Substitutions in a minibinder against protease inhibitor Inh

The starting design was a 79-residue, three-helix minibinder modelled against the protease inhibitor Inh from Methylobacteriaceae. Every structure and binding outcome here was computed, and none was measured.

Target sequence: MRITTIQACLAAMPLLATLPAQAMAPEWQGRYRYEHDAGLTEGGSSVHVTYELALGPAGARGGCLFTARGFQTDERIVCQTRAEGPNLTVNFHRYEDGRTVNKYGVAVYKPGEPLFTLSRADGAGLLTRWQALEPDGESVSQNGAFFSKVR

Starting binder: QTQEEEERDERKVYYALIAAEENIKILKEKFGVSEEELERRFGPLLKGFDSKSPKEQIKVVIKLINALFDFIAEKKRQQ

A model of the two together, with the target as the first chain:
Amino acid sequence: MRITTIQACLAAMPLLATLPAQAMAPEWQGRYRYEHDAGLTEGGSSVHVTYELALGPAGARGGCLFTARGFQTDERIVCQTRAEGPNLTVNFHRYEDGRTVNKYGVAVYKPGEPLFTLSRADGAGLLTRWQALEPDGESVSQNGAFFSKVR
Amino acid sequence: QTQEEEERDERKVYYALIAAEENIKILKEKFGVSEEELERRFGPLLKGFDSKSPKEQIKVVIKLINALFDFIAEKKRQQ
């Protein structure tokens, strides 16, 4: 592939379907944060992304707002949750502007697609299993302690 | 790797390529960098790209995005 042919590799993918948002489980309400540090570029710029998950009243009228801000990243995703036992699955619903495609017109996620699952484990704190959303970098484990509840 | 998992990885490659294209557009439109210079500087990073798996392709595009970002930062410092 050559630089001049990158645009030729791009194609559009349309989709649809919606369901009503489910009520937030009270034990999960609050704000959660993960500071992802992928090191430096060759030129010395910090490759750092802050992920935040706001659930319940903190997640505004939708009850679930997920944001990613940092190195070449600025996304605000309205999510839906499904609580099952100790697990909370965070699903993509739409971007905050109401569309299901990002600012470039790309459907990176499908409506209803699991982004990640949080789990409350005895003594282990809050665990994450990454699904459709994965932090940048191949060194990030699919399972681990990533998010912390913010006081 | 399941078929759904591979399709997701392909969507991630596509999205990453769009991010790289955004940086390329900035270099061309705001800083006047020619396509010839872009190919000379960044073309080697894309050697063999089409034959790589989606997961390997993601790594290549991330390196490209970072290199393009550094070049944009260099251009901004020269203004």
């Amino acid at each position: 592939m050559r630089i001049t042919t990158i645009q030729a590799c791009l194609a559009a993918m349309p989709l649809l379907a919606t369901l009503p948002a489910q009520a937030m489980a009270p034990e999960w309400q609050g704000r959660y944060r993960y500071e992802h540090d992928a090191g430096l570029t060759e030129g010395g710029s910090s490759v750092h992304v802050t992920y935040e998950l706001a659930l319940g009243p903190a997640g505004a009228r939708g009850g679930c707002l997920f944001t990613a801000r940092g190195f070449q990243t600025d996304e605000r995703i309205v999510c839906q949750t499904r609580a099952e036992g100790p697990n909370l699955t965070v699903n993509f619903h739409r971007y905050e502007d109401g569309r299901t495609v990002n600012k470039y017109g790309v459907a990176v996620y499908k409506p209803g697609e699991p982004l990640f699952t949080l789990s409350r484990a005895d003594g282990a704190g809050l665990l994450t299993r990454w699904q459709a959303l994965e932090p940048d970098g191949e060194s990030v484990s699919q399972n681990g302690a990533f998010f912390s509840k913010v006081r | 790797q399941t078929q759904e998992e591979e399709e997701r990885d392909e969507r991630k490659v596509y999205y990453a390529l769009i991010a790289a294209e955004e940086n390329i557009k900035i270099l061309k439109e705001k800083f006047g960098v020619s396509e010839e210079e872009l190919e000379r500087r960044f073309g080697p990073l894309l050697k063999g790209f089409d034959s790589k798996s989606p997961k390997e392709q993601i790594k290549v595009v991330i390196k490209l995005i970072n290199a393009l970002f550094d070049f944009i930062a260099e251009k901004k410092r020269q203004q």

Binder helix 1 lay along the target loops carrying Y104, V108 and A132. Helix 3 met the target around T41, S45, F71 and Q72, while helix 2 and parts of the other helices touched the target's N-terminal segment. This design served as the first lead, and all substitutions were in the binder.

Round 1 tried F69N in helix 3, where the phenylalanine had rested against target S45, F71 and Q72. Predicted binding worsened sharply. The variant could not be placed reliably on the target, probably because a small polar amide could not replace the ring's packing.

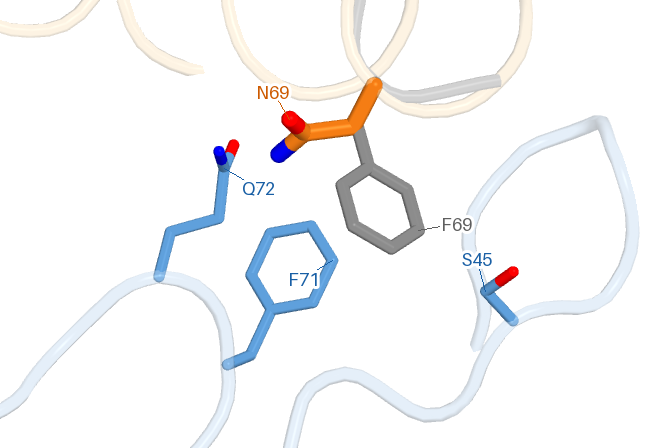
F69N overlaid on the earlier pose near target S45, F71 and Q72, with the old side chain gray, the new one orange and target residues blue. Throughout, dashed lines are the polar contacts of just the one model drawn; some don't hold up in repeat predictions, and the text doesn't count them.

Round 2 tried R8L in helix 1, where the arginine had touched target A132. The computed effect was strongly unfavorable for binding. No dependable pose emerged, and that one original contact did not explain so large a loss.

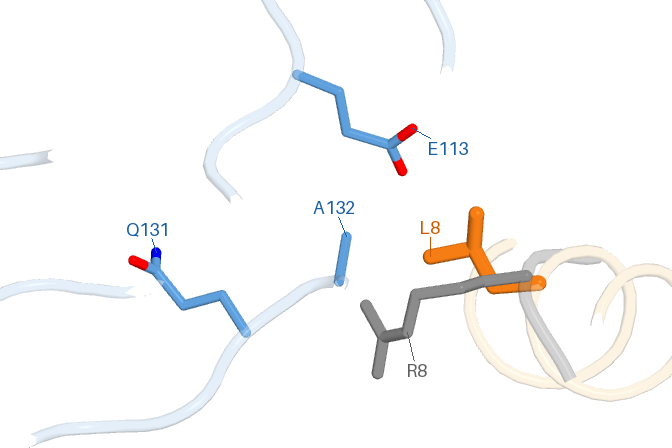
R8L overlaid on the earlier pose near target E113, Q131 and A132.

Round 3 combined I18V+E22Y+I65Y. Binder I18 had contacted target L10, Y104 and V106, E22 had leaned on target Y104, and I65 had grazed target Q72. The variant was expected to fall far short of the current lead. Its placement was uncertain; crowding by the tyrosines was possible, but no single substitution could be blamed.

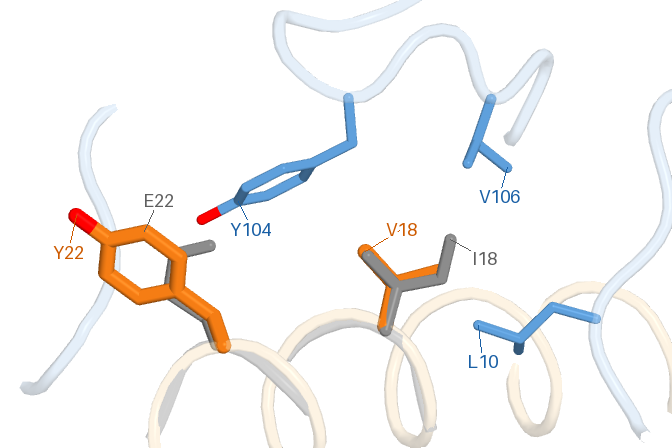
I18V+E22Y overlaid on the earlier pose near target L10, Y104 and V106.

Round 4 combined R8L+Y14K+A19H in helix 1. Binder R8 had touched target A132, Y14 had packed against target L10, A11 and V106 with a hydrogen bond to the A11 backbone, and A19 had lacked a consistent partner. The set made predicted binding much stronger and became the current lead.

The pose shifted. Binder L8 still met target A132, K14 only brushed target V106, and H19 hydrogen-bonded to target Q72 while packing against it and Y104. Binder R11 and Y15 gained packing with target V108 and V106 respectively, and binder N66 gained a hydrogen bond to target Q72. Binder L17 and I24 let go of the target's N-terminal segment. A histidine bridging two target loops was a plausible reason for the gain, but it was never tested alone. Since R8L by itself had fared badly, its effect apparently depended on the accompanying changes.

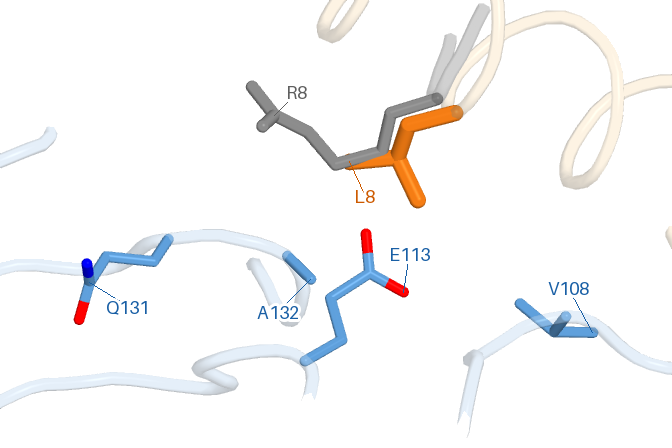
R8L beside target V108, E113, Q131 and A132.

Round 5 tried E22K, reversing a helix 1 charge that lay against target Y104. Predicted binding held steady, so the lead was unchanged. Lysine kept that contact, suggesting that the side chain's carbon stretch mattered more than its charge. Binder K14 gained a hydrogen bond to the target C9 backbone and L17 regained target M1 and I6, without evident benefit.

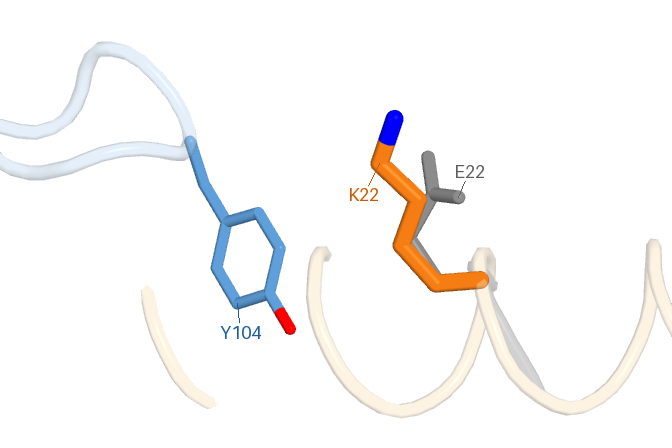
E22K beside target Y104, with the old binder overlaid on the new pose.

Round 6 tried I18A in helix 1, where the isoleucine now packed only against target Y104. The computed effect was favorable for binding, and I18A joined the current lead. Alanine still touched target Y104, although binder Y15 lost its packing with target V106. A smaller, helix-friendly residue may have suited this spot, but the contacts alone did not explain the gain.

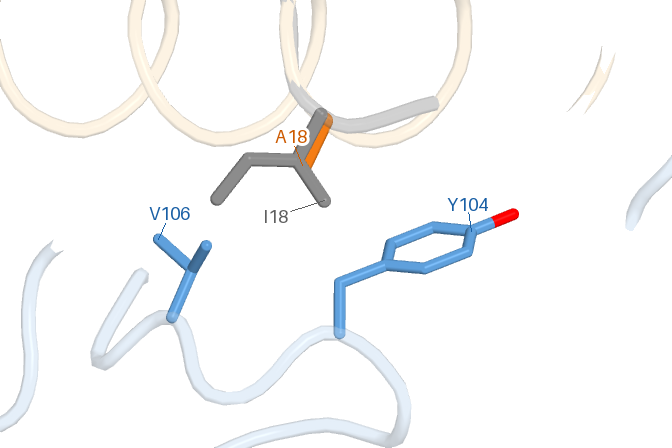
I18A beside target Y104 and V106, with the old binder overlaid on the new pose.

Round 7 tried E21S at a helix 1 position with no lasting target contact. The variant was expected to roughly equal the current lead and was not kept. Serine found no partner either, which probably explained the indifference.

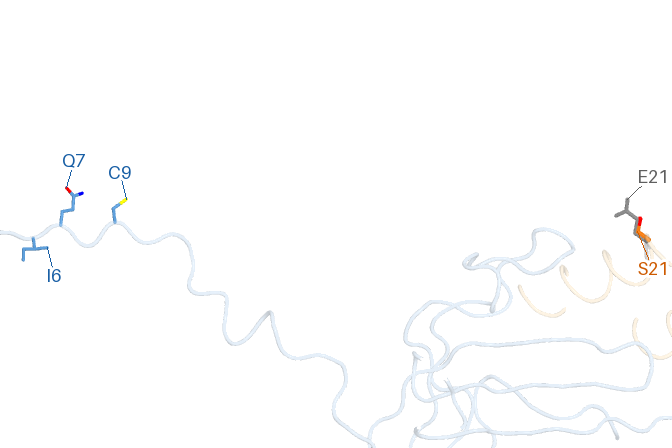
E21S near target I6, Q7 and C9.

Round 8 combined L8Y+L17F+E39K. Binder L8 had touched target A132, while L17 in helix 1 and E39 in helix 2 were by then off the interface. The set made predicted binding much weaker. Binder Y8 kept the packing and added a hydrogen bond to the target A132 backbone, and the other two stayed unengaged. These contacts did not account for the drop or single out a cause.

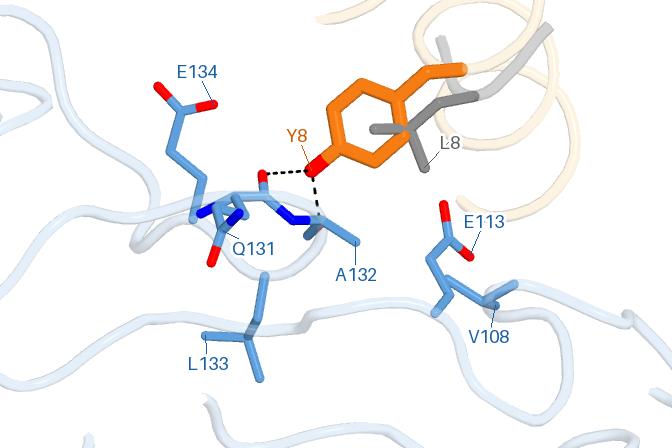
L8Y among target V108, E113 and Q131 to E134.

Round 9 tried E39N alone. This glutamate had formed a salt bridge with target R2 in the starting design but had no regular partner in the current lead. Predicted binding stayed level, and the lead stood. Asparagine was also unengaged, suggesting that this pose did not need the charge.

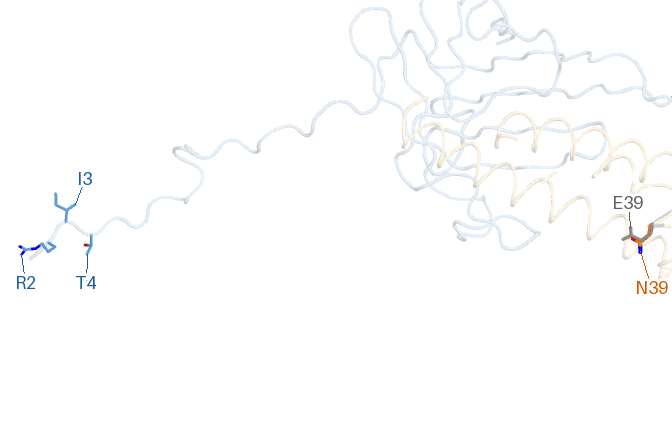
E39N near target R2, I3 and T4.

Round 10 tried F69E, replacing the ring that sat against target S45, F71 and Q72. The modelled effect on binding was very unfavorable, with no trustworthy pose. As with asparagine, lost aromatic packing was a likely cause, perhaps compounded by the cost of burying a charge.

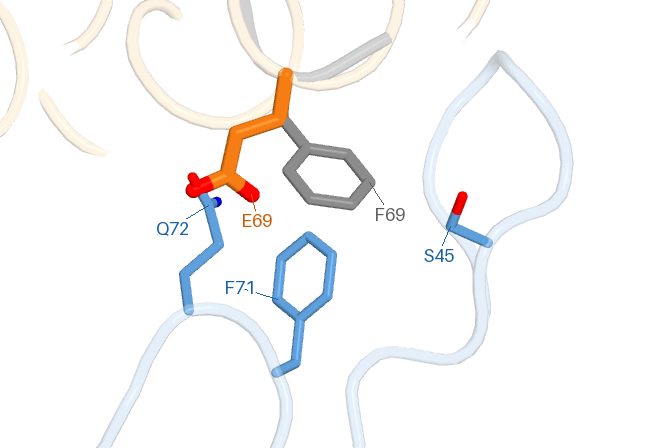
F69E overlaid on the earlier pose near target S45, F71 and Q72.

Round 11 tried F49K at a binder loop position that had originally touched target M1 but no longer did. The variant was expected to bind about as well as the current lead and was set aside. Lysine made no persistent contact, consistent with a position outside the interface.

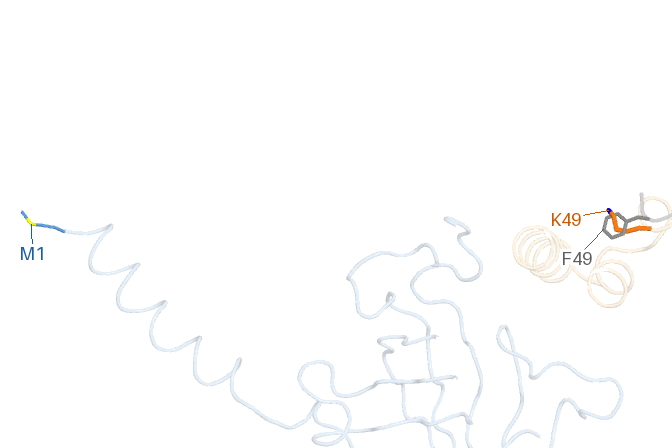
F49K near target M1.

Round 12 tried N66Y in helix 3, where asparagine had packed against target T41 and F71 and hydrogen-bonded to target Q72. This made predicted binding essentially no different, and the lead stayed. Tyrosine contacted target T41, V47 and F71 without the hydrogen bond, and binder D70 lost its packing with target G43. The wider packing may have offset those losses.

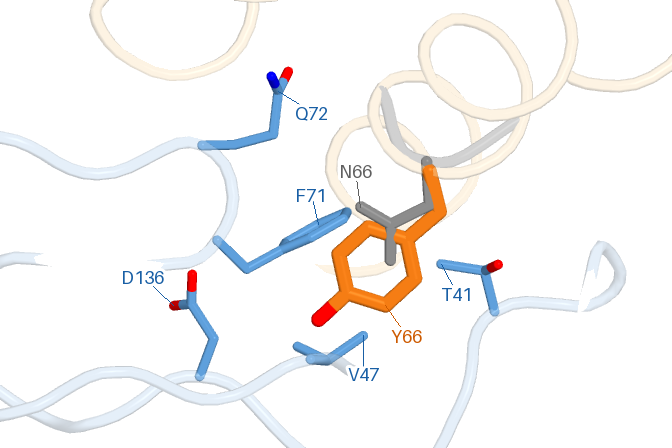
N66Y among target T41, V47, F71, Q72 and D136.

Round 13 combined A18M+K28L+F69Y. Binder A18 had touched target Y104, K28 in helix 1 had been free, and F69 had covered target S45, F71 and Q72. Predicted binding worsened greatly, and no reliable pose was found. The added hydroxyl at 69 or the bulk at 18 might have fitted poorly, but neither was isolated.

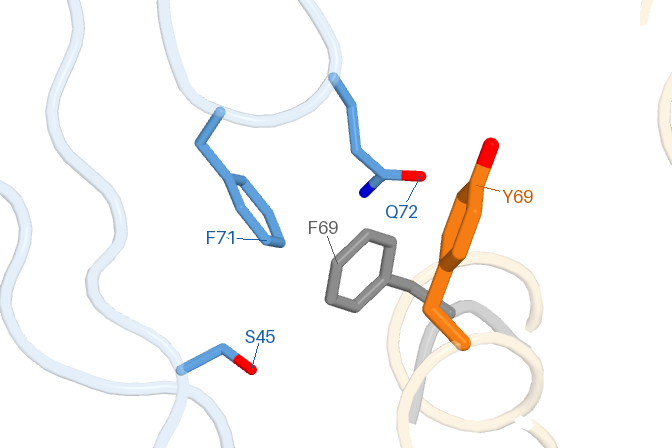
F69Y overlaid on the earlier pose near target S45, F71 and Q72.

Round 14 tried E21D, shortening a helix 1 glutamate that lacked a target partner. The computed effect was neutral for binding, and it was not carried forward. Aspartate touched target Q7, apparently too peripheral a contact to matter.

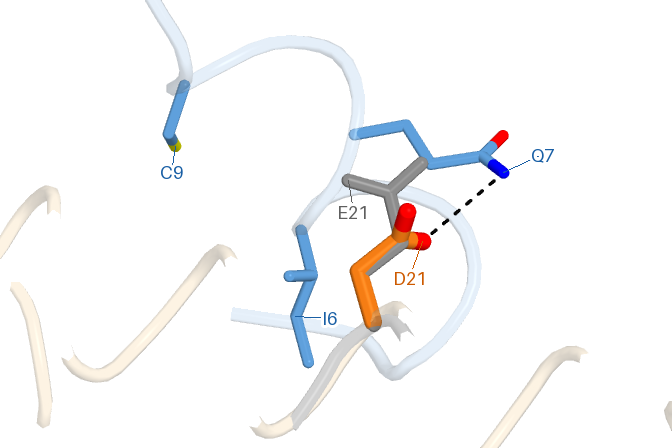
E21D near target I6, Q7 and C9.

Round 15 combined E21D+E39A+I62H. Of the old residues, only I62 in helix 3 had engaged the target, at D136. The variant was expected to roughly match the current lead, which stayed. Histidine only skimmed target D136 and the other two made no stable contact, so close packing at 62 seemed dispensable.

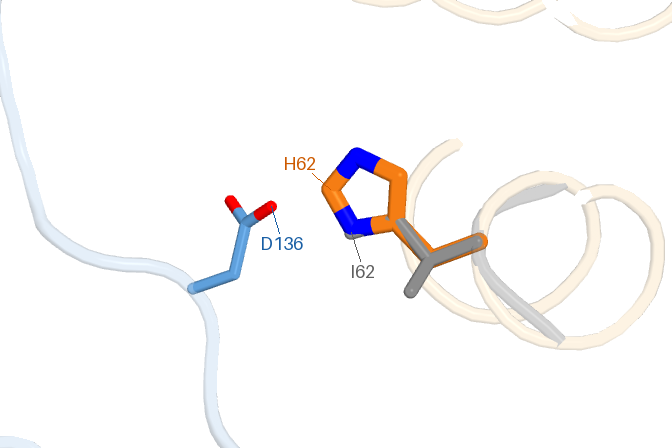
I62H beside target D136.

Round 16 combined A18F+F69L+D70R. Binder A18 had met target Y104, and F69 had met target S45, F71 and Q72. Binder D70 had hydrogen-bonded to target T41 and the G43 backbone while resting against that glycine. The set made predicted binding far weaker and left the pose unresolved. Arginine could not accept hydrogen bonds as aspartate did, but altered packing at 18 or 69 could equally have been responsible.

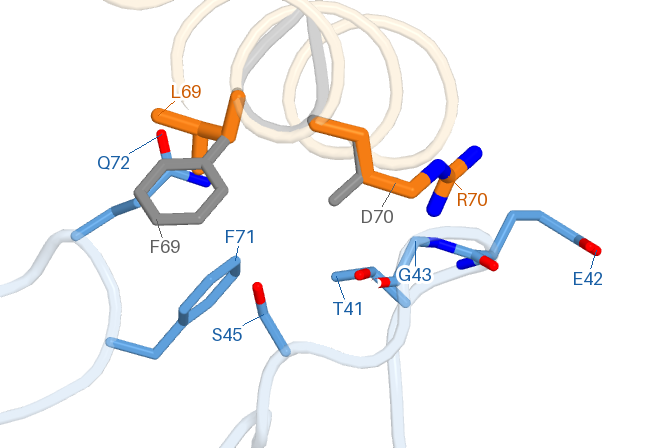
D70R+F69L overlaid on the earlier pose near target T41, E42, G43, S45, F71 and Q72.

Round 17 tried R11L in helix 1. The arginine had formed a salt bridge with target E113, hydrogen-bonded to the target V108 backbone, and packed against target V108 and the like-charged K110. Predicted binding deteriorated severely, with no credible placement. Leucine could make neither polar interaction, which probably outweighed any relief from charge repulsion.

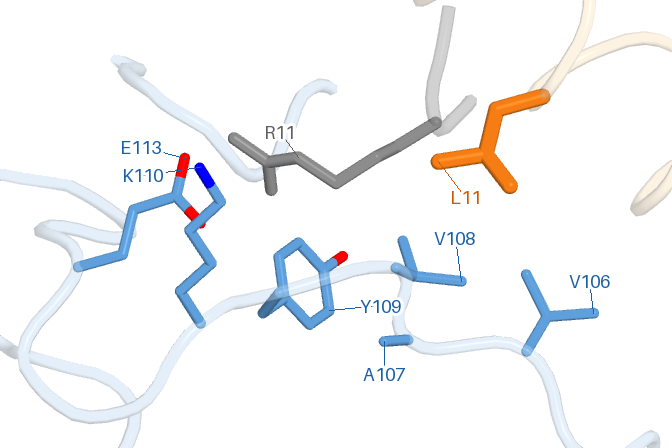
R11L overlaid on the earlier pose near target V106 to K110 and E113.

Round 18 combined L46M+F49R+N66H. Binder L46 in helix 2 and F49 in the loop had been unengaged, while N66 had contacted target T41, F71 and Q72. The modelled effect on binding was neutral, and the lead remained. Binder M46 and R49 stayed free, and H66 packed against target T41, V47 and F71. Like tyrosine, it seemed to trade a hydrogen bond for packing.

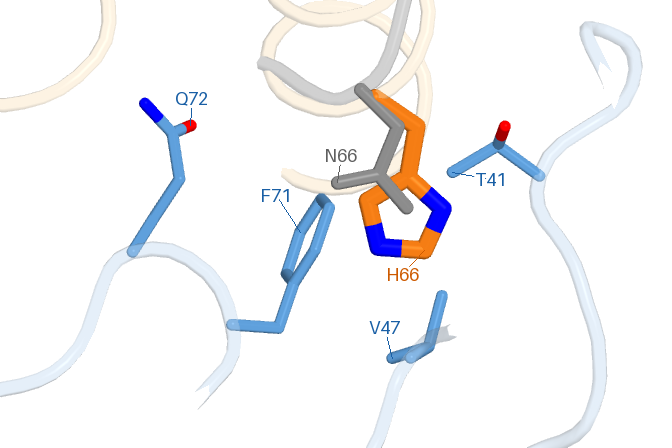
N66H among target T41, V47, F71 and Q72.

The best design overall came from round 6 and carried R8L+Y14K+I18A+A19H. It was predicted to bind far better than the start, with a confidently modelled interface.

Final binder: QTQEEEELDERKVKYALAHAEENIKILKEKFGVSEEELERRFGPLLKGFDSKSPKEQIKVVIKLINALFDFIAEKKRQQ

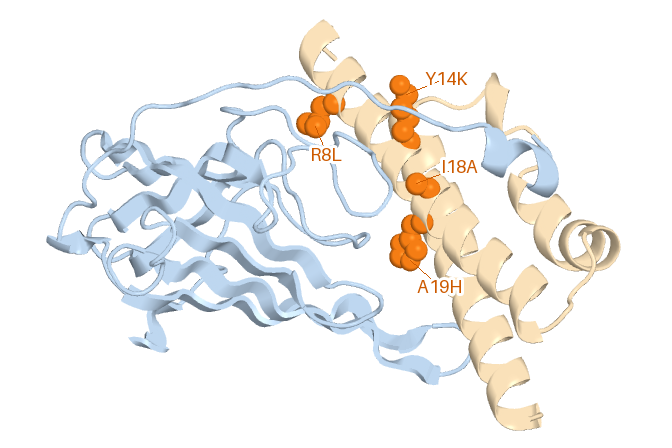
The final complex, with the target pale blue, the binder pale orange and side chains that differ from the start as orange spheres.

For this target, the predictions favored an interface carried by helices 1 and 3. On helix 1, they favored arginine at 11 to reach target E113 and the V108 backbone, and a small alanine over isoleucine at 18 against target Y104. Binder L8, K14 and H19 were supported only as a set, with the histidine spanning target Q72 and Y104. Binder K12, Y15 and N23 also made contacts but were never varied.

On helix 3, the predictions favored phenylalanine at 69 against target S45, F71 and Q72 and, less certainly, aspartate at 70 to hydrogen-bond with target T41 and G43. Position 66 accepted an amide or an aromatic ring, and binder positions 21, 22, 39, 46, 49 and 62 tolerated changes without gain. The predictions argued against polar or charged replacements for F69, leucine in place of R11, and R8L on its own; bulky residues at 18 were suspect, though tried only alongside changes at 69.